Client: The target is a 3'-phosphate/5'-hydroxy nucleic acid ligase from a marine sediment metagenome, or possibly one domain of it: MIKLRYEVNKISDYKWEIPKGQKEGMKVPCIIFANEDLLIKADQDNALEQVVNVATLPGVVKASFAICP

The starting binder is a nanobody: EVQLVESGGGVVQPGGSLRLSCAASGSSVSTNIMAWYRQAPGKQRELVALIIPSGITQSADSVKGRFTISRVNAKDTVYLQMNSLRPEDTALYYCYMQEYLGGKLTDYWGQGTLVTVSS

The predicted pose of the binder on its target:
Amino acid sequence: MIKLRYEVNKISDYKWEIPKGQKEGMKVPCIIFANEDLLIKADQDNALEQVVNVATLPGVVKASFAICP
Amino acid sequence: EVQLVESGGGVVQPGGSLRLSCAASGSSVSTNIMAWYRQAPGKQRELVALIIPSGITQSADSVKGRFTISRVNAKDTVYLQMNSLRPEDTALYYCYMQEYLGGKLTDYWGQGTLVTVSS
């Protein structure tokens, strides 16, 4: 699909998932609410890296969530 | 080295408010993930709230609508505003930084500040 620093699965038109295992230590997946253009911009701005890093936090549950404006 | 120093804990009645502060040195609150954790006696440490460099915040369901994390980058300080406190909020509250530098993640913990909510 689109070339990002992480493998991203499309759940719906405005909902994307970075599955566990994309970075060592991820305890949950990441769920990102964005269209494709905003997703690409978030990756270019290193915001996807921040969202993935949240998924590595001690005690994080369910998912790392991000809403891209 | 990175140091995190919490303050603002104390004893408060149910329904009361407190504001916790965490002063960081050795690294910046603006470029790292900052969080508050808490641990009640005999319980596991739990994530309470976090703020990422972009300014997005998240809170645990148990405190959502009652606790707000914020930061003042110029002071290298993170805050936890705790409103509508309940006895189950009684815990030792820890400031936490996940430093991301050179592609490496490093965890730093404060010493904790005690919050007691009792009537």

Where do they meet?

Consultant: Mainly along a target helix bearing E49, Q50, N53, V54 and T56, then at loop residues L57, P58 and K62 and strand residue F65. All three binder CDRs take part, along with framework residues Y37 and D61. Numbering runs sequentially along each chain, without an antibody scheme. Every structure and outcome here is a prediction, and none is measured.

Client: The first step edits the binder with I33R, S54G and Q98N. What happens?

Consultant: It scores far below the start, which remains the working design. In CDR1, I33 rests against target N53, V54 and L57; in CDR2, S54 grazes target Q50; in CDR3, Q98 hydrogen-bonds to target T56 and touches L57. The variant has no reliable placement, and this step cannot separate the three edits.

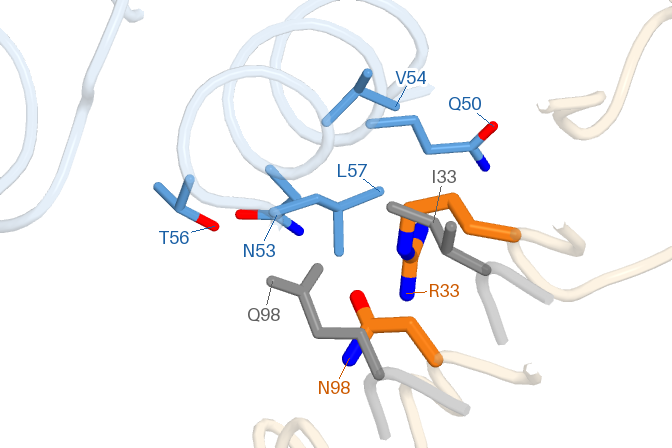
I33R and Q98N beside target Q50, N53, V54, T56 and L57, with old side chains gray, new ones orange and target residues blue. Only one of the repeated predictions is pictured each time, with dashes for its possible hydrogen bonds; only those that persist from model to model count as bonds in the text.

Client: What about L105R, in CDR3?

Consultant: That scores below the working design. Leucine lies against target N53 and T56. Arginine hydrogen-bonds to T56's side chain and backbone, but binder Y100 shifts toward target N53 and loses its bond to E49, which may offset the gains.

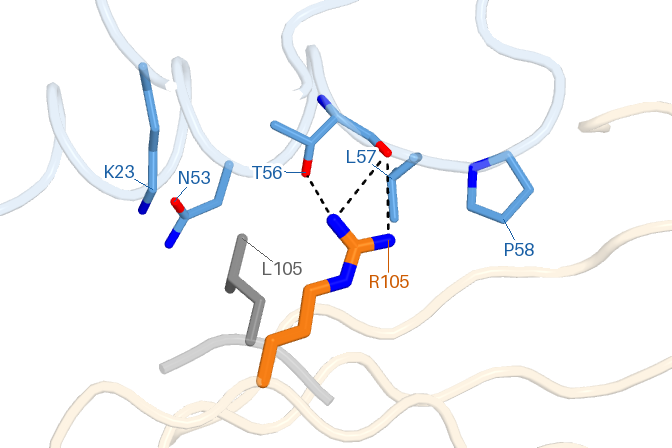
L105R with target K23, N53, T56, L57 and P58.

Client: And L105Y?

Consultant: Also below the working design. No dependable pose emerges, so I can only infer that a rigid ring fits poorly where leucine meets target N53 and T56.

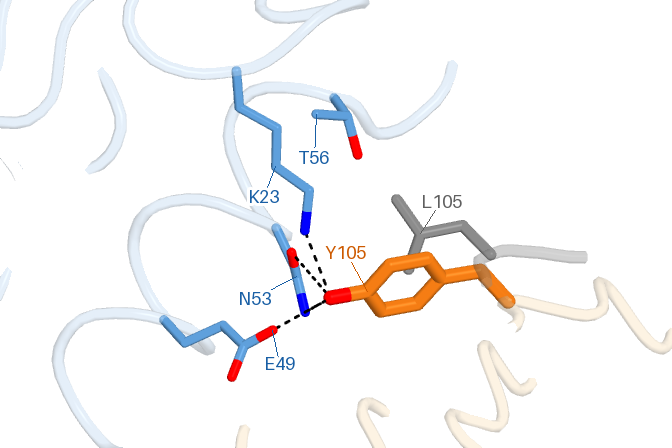
L105Y near target K23, E49, N53 and T56.

Client: How does L50H fare, in CDR2?

Consultant: It scores above the start and becomes the working design. Histidine keeps leucine's contact with target V54 and also reaches L57, while binder L47 settles against target V60. The flat ring may fit this nonpolar patch more snugly.

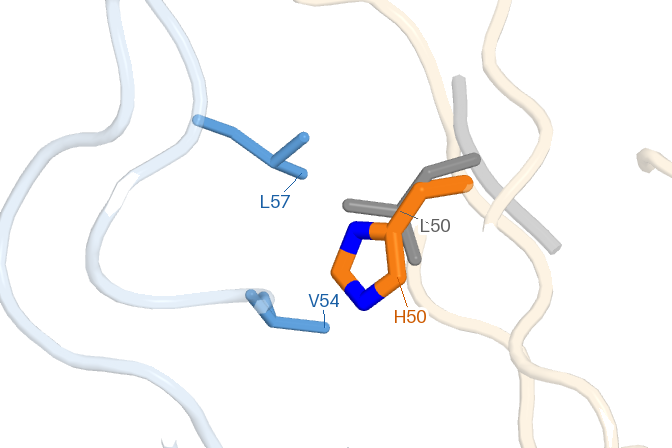
L50H beside target V54 and L57.

Client: Suppose I combine I52Y, Y96F and Y100F.

Consultant: The trio scores below the working design. In CDR2, tyrosine keeps I52's contact with target Q50, adds V54, and hydrogen-bonds to S64 and the F65 backbone. In CDR3, F96 still meets target L57 and P58, but F100 lacks the hydroxyl that bonds to target E49. That loss is one possible cost, though no edit is isolated.

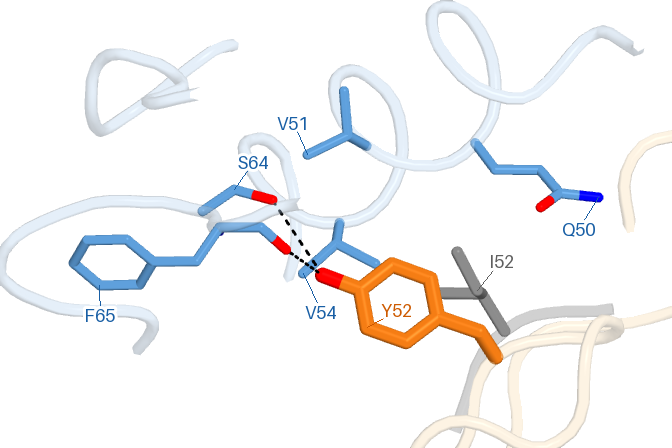
I52Y among target Q50, V51, V54, S64 and F65.

Client: I33V with Q58R?

Consultant: This pair scores below the working design too. The smaller valine retains target L57 but loses N53 and V54. In CDR2, arginine trades Q58's hydrogen bond to the target F65 backbone for one to the A63 backbone. Binder Q98 gains contact with target N53, but I52 leaves target Q50, so thinner packing on the helix may be responsible.

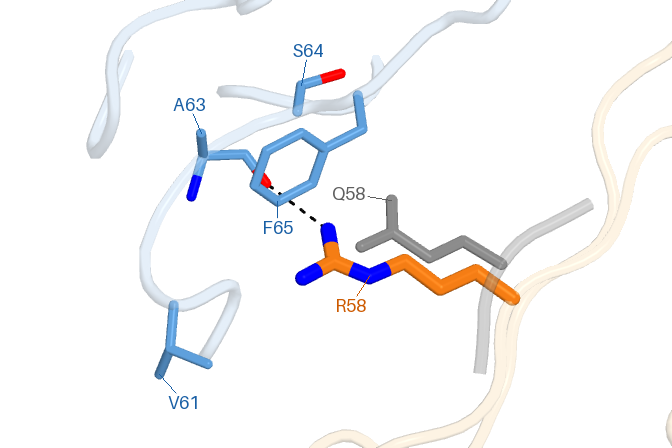
Q58R with target V61, A63, S64 and F65.

Client: What does Q98N do alone?

Consultant: It scores far below the working design, with no trustworthy pose. Asparagine offers the same amide one carbon shorter, probably too short to bond to target T56 and lean on L57 as glutamine does. This edit could by itself account for the first step's result.

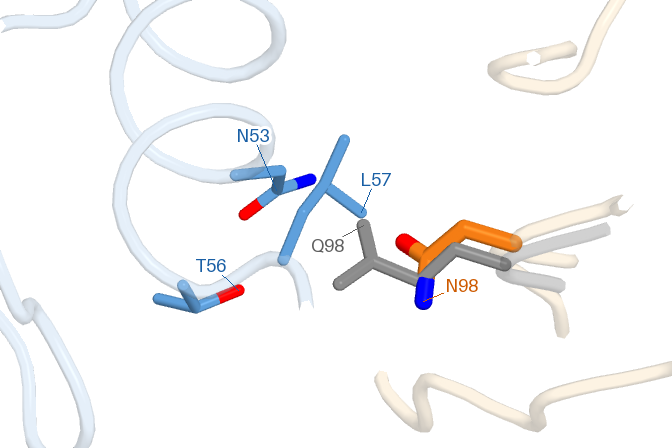
Q98N near target N53, T56 and L57.

Client: And S54T?

Consultant: It scores about level, so serine stays. In the working design, S54 hydrogen-bonds to target Q50 through both backbone and side chain. Threonine keeps those bonds and adds packing against target A47 and Q50, to no clear benefit.

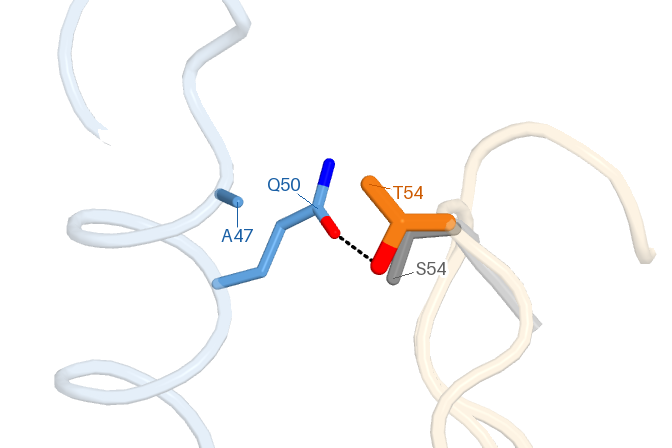
S54T beside target A47 and Q50.

Client: What of I33H together with P53N, in CDR2?

Consultant: They score far below the working design, and the placement becomes uncertain. Binder I33 covers target N53, V54 and L57, and P53 sits against target Q50. Both replacements are more polar, and losing proline also loosens the backbone; either edit might matter.

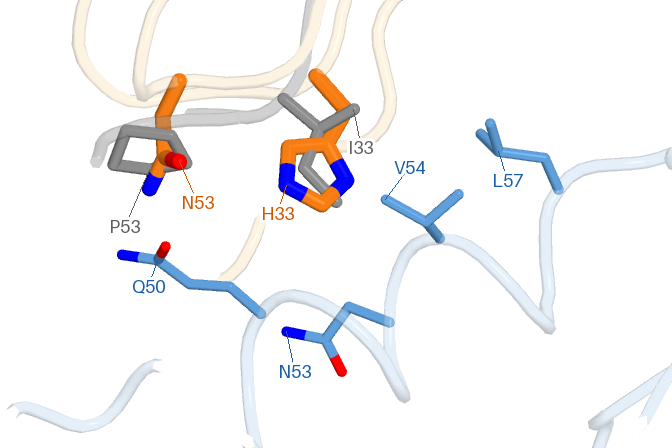
I33H and P53N near target Q50, N53, V54 and L57.

Client: How about Q98D?

Consultant: Far below the working design, again without a credible pose. Aspartate shares asparagine's short reach and would put a charge beside target L57. Both results suggest that glutamine's length matters for reaching target T56.

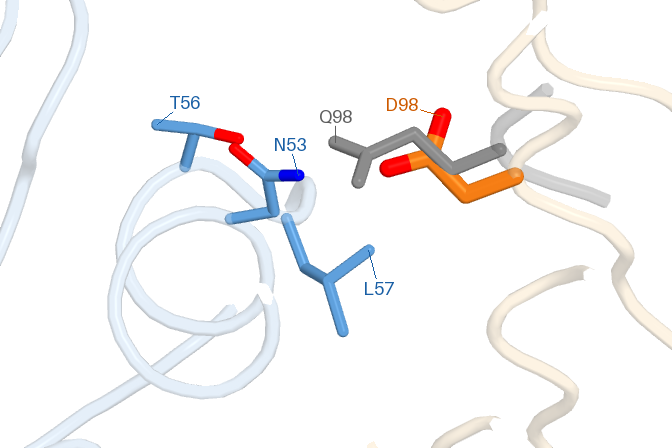
Q98D with target N53, T56 and L57.

Client: I52L plus Q58M?

Consultant: The combination scores below the working design. Leucine meets target V54 instead of Q50, while methionine stays against target F65 but cannot make glutamine's hydrogen bond to its backbone. Either difference could contribute.

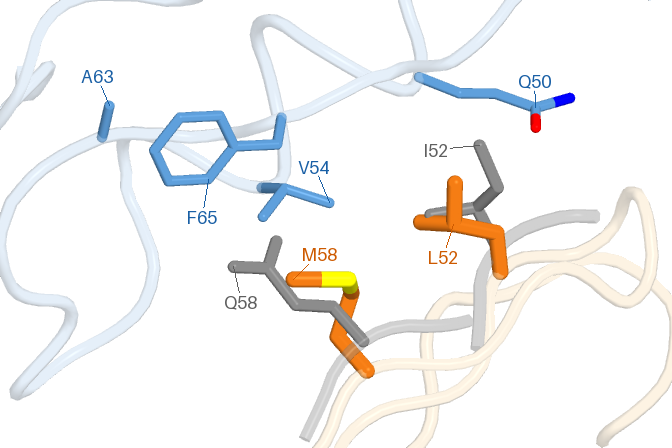
I52L and Q58M among target Q50, V54, A63 and F65.

Client: What happens with Y96D?

Consultant: It scores far below the working design and cannot be placed reliably. Tyrosine lays a broad ring against target L57 and P58. A short, charged side chain presumably leaves that nonpolar surface uncovered.

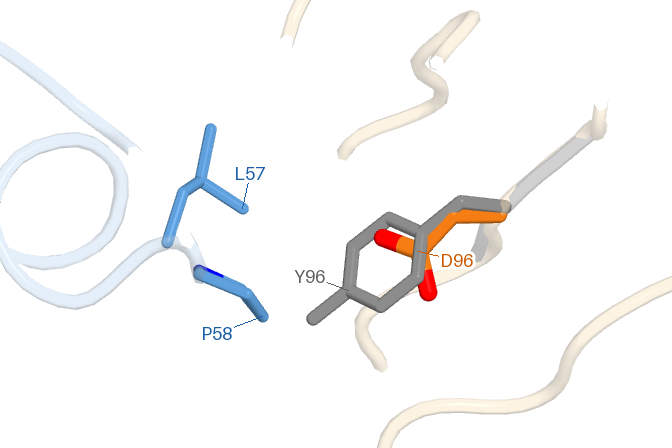
Y96D laid onto the earlier design's pose, beside target L57 and P58.

Client: And P53V, S54E and Y96W together?

Consultant: These score far below the working design, with no settled pose to read. The first two alter binder residues touching target Q50, and the third enlarges the ring facing target L57 and P58. Glutamate near target D45 or crowding by tryptophan might hurt, but both are guesses.

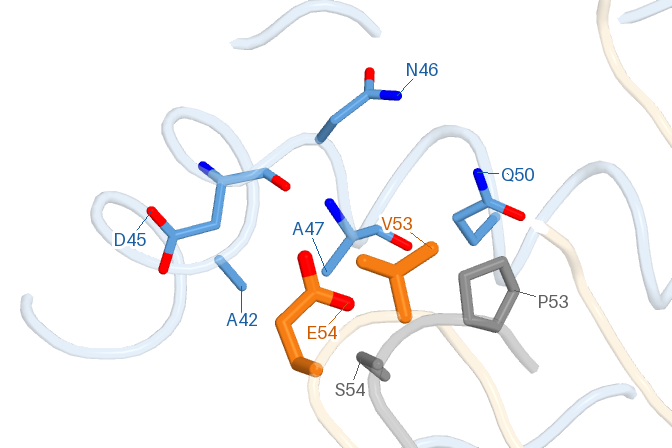
S54E and P53V near target A42, D45, N46, A47 and Q50.

Client: Where does L105M land?

Consultant: It scores roughly even with the working design, which keeps leucine. Methionine holds target N53 but loses T56. A flexible, nonpolar side chain of similar size seems enough here.

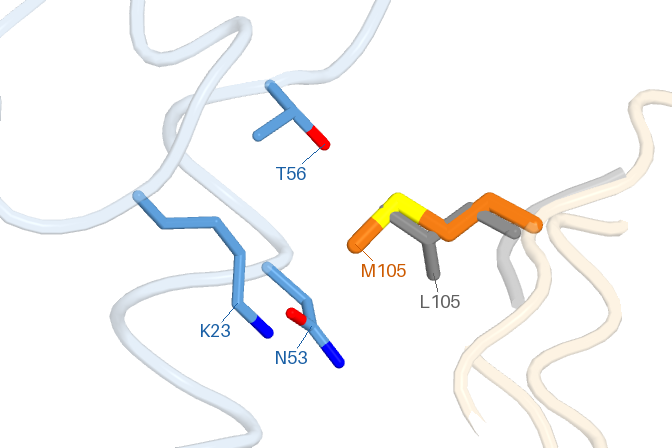
L105M with target K23, N53 and T56.

Client: And Q58V?

Consultant: There is no clear change in how it scores, and glutamine stays. Valine gives up the hydrogen bond to target F65's backbone and only brushes that residue. The bond appears dispensable, which makes I52L the likelier problem in the pairing with Q58M.

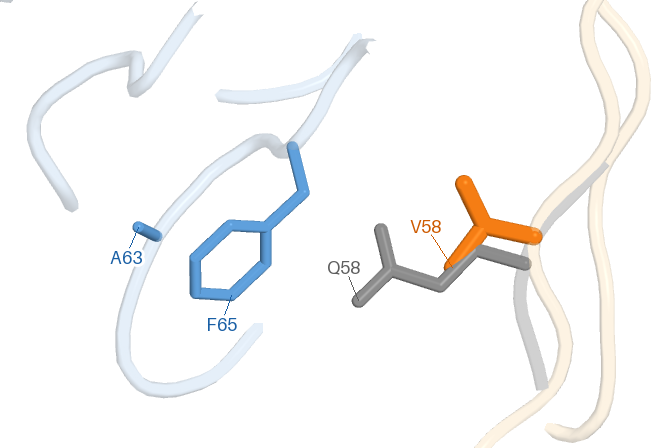
Q58V beside target A63 and F65.

Client: What about L105S?

Consultant: Serine scores below the working design. It loses leucine's hold on target N53 and T56 and makes no lasting contact. As with arginine here, binder Y100 moves from target E49 toward N53, so leucine may also help position its neighbor.

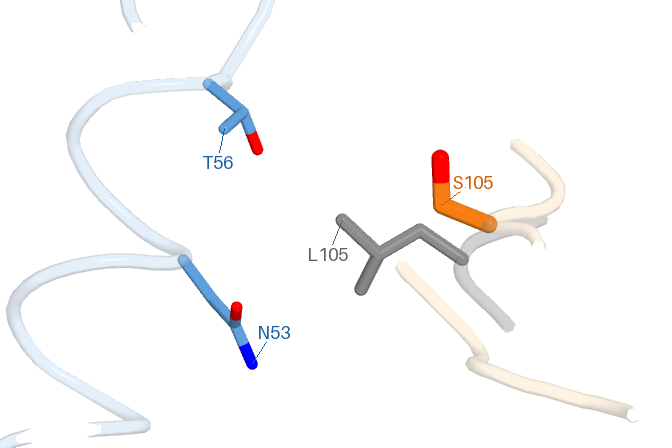
L105S near target N53 and T56.

Client: How do P53L and S54L fare together?

Consultant: They score far above the working design and are both carried forward. Where proline touches only target Q50, L53 also covers N46 and A47, and its backbone hydrogen-bonds to Q50. L54 trades serine's bonds for packing against target A47 and P69. Binder T31 and I33 gain contact with target Q50, and I52 with V51, although H50 loses target L57 and Y100 its bond to E49. Broader nonpolar coverage plausibly explains the gain, but the credit belongs to the pair.

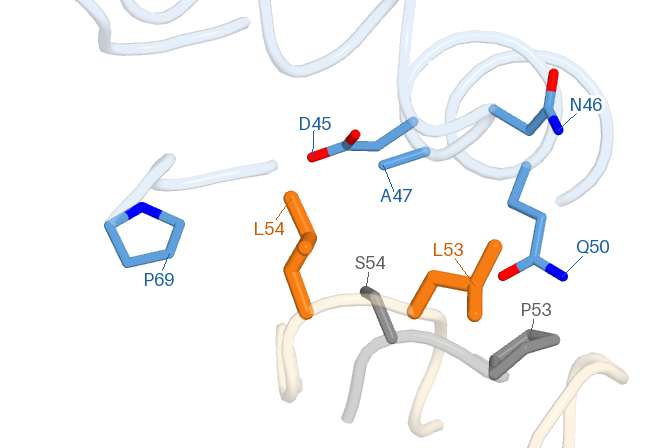
P53L and S54L among target D45, N46, A47, Q50 and P69.

Client: And I56Y, in CDR2, with L105D?

Consultant: That scores far below the new working design. Binder I56 nestles against target A66, C68 and P69, whereas tyrosine keeps only P69. Aspartate exchanges leucine's packing on target N53 and T56 for a salt bridge to K23, and binder Y100 loses its own hydrogen bond to that lysine. The bridge apparently cannot repay the lost packing.

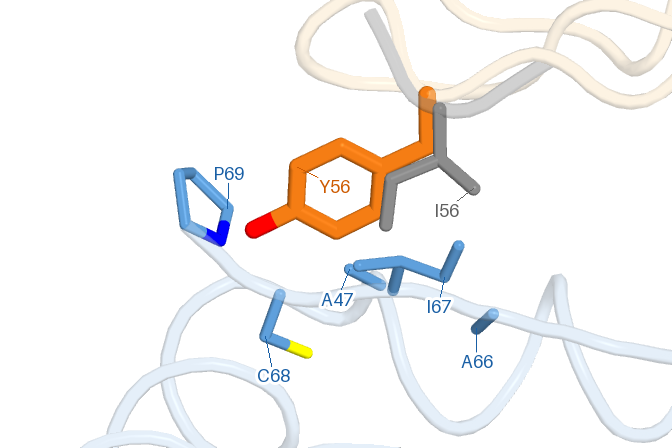
I56Y with target A47, A66, I67, C68 and P69.

Client: What about Q58D, Y100Q and L101A?

Consultant: Together they score above the working design and replace it. Y100 bonds to target K23 and rests on E49; glutamine instead hydrogen-bonds to target E49 and N53, as an amide is well suited to do. Binder position 58 only skims target F65 either way, 101 in CDR3 has no stable contact before or after, and L105 loses target T56. Q100 is the most visible explanation, though it is not isolated.

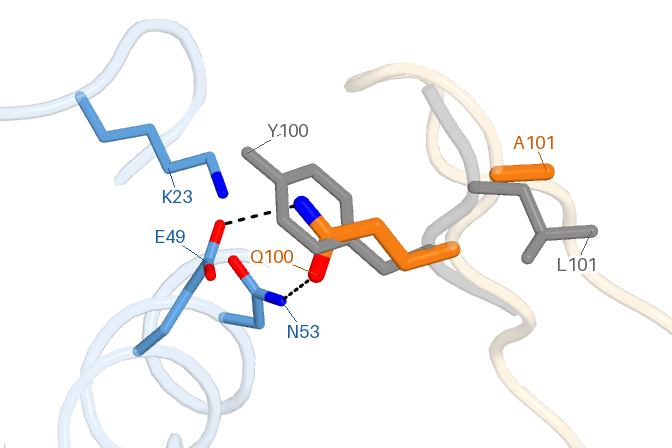
Y100Q and L101A near target K23, E49 and N53.

Client: Which design comes out best overall?

Consultant: That one, carrying L50H, P53L, S54L, Q58D, Y100Q and L101A. It scores far above the start, with a confidently predicted interface: EVQLVESGGGVVQPGGSLRLSCAASGSSVSTNIMAWYRQAPGKQRELVAHIILLGITDSADSVKGRFTISRVNAKDTVYLQMNSLRPEDTALYYCYMQEQAGGKLTDYWGQGTLVTVSS

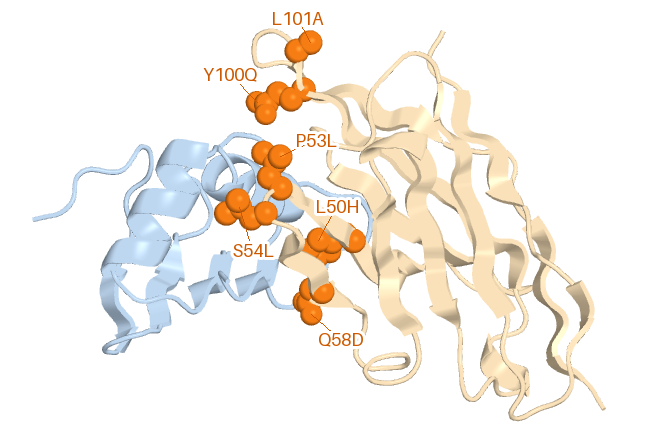
The whole final complex, target pale blue and binder pale orange, with side chains that differ from the start as orange spheres.

Client: So what does this target want from a binder?

Consultant: The predictions favor close, largely nonpolar packing along its helix and neighboring loops. Binder I33, H50 and I52 cover the stretch from target Q50 to V54, and Y96 meets target L57. Leucines at binder 53 and 54 extend the coverage to target A42, D45, N46, A47 and P69, beside I56 on target A66, C68 and P69. Binder 105 suits leucine or methionine against target N53.

Among polar contacts, the best support is for full-length Q98 reaching target T56. Binder Q100 bonds to target E49 and N53, and the backbones of T31 and L53 bond to target Q50. Framework Y37's bond to the target P58 backbone and D61's salt bridge to target K62 are present at both start and finish, though untested. Binder 58 appears tolerant.

The predictions disfavor shortening 98, putting aspartate at 96, and using arginine, tyrosine or serine at 105. Replacing the isoleucines at 33, 52 or 56 also looks risky, though those edits only appear in combinations. Avoid counting on an added hydrogen bond or salt bridge to make up for lost packing.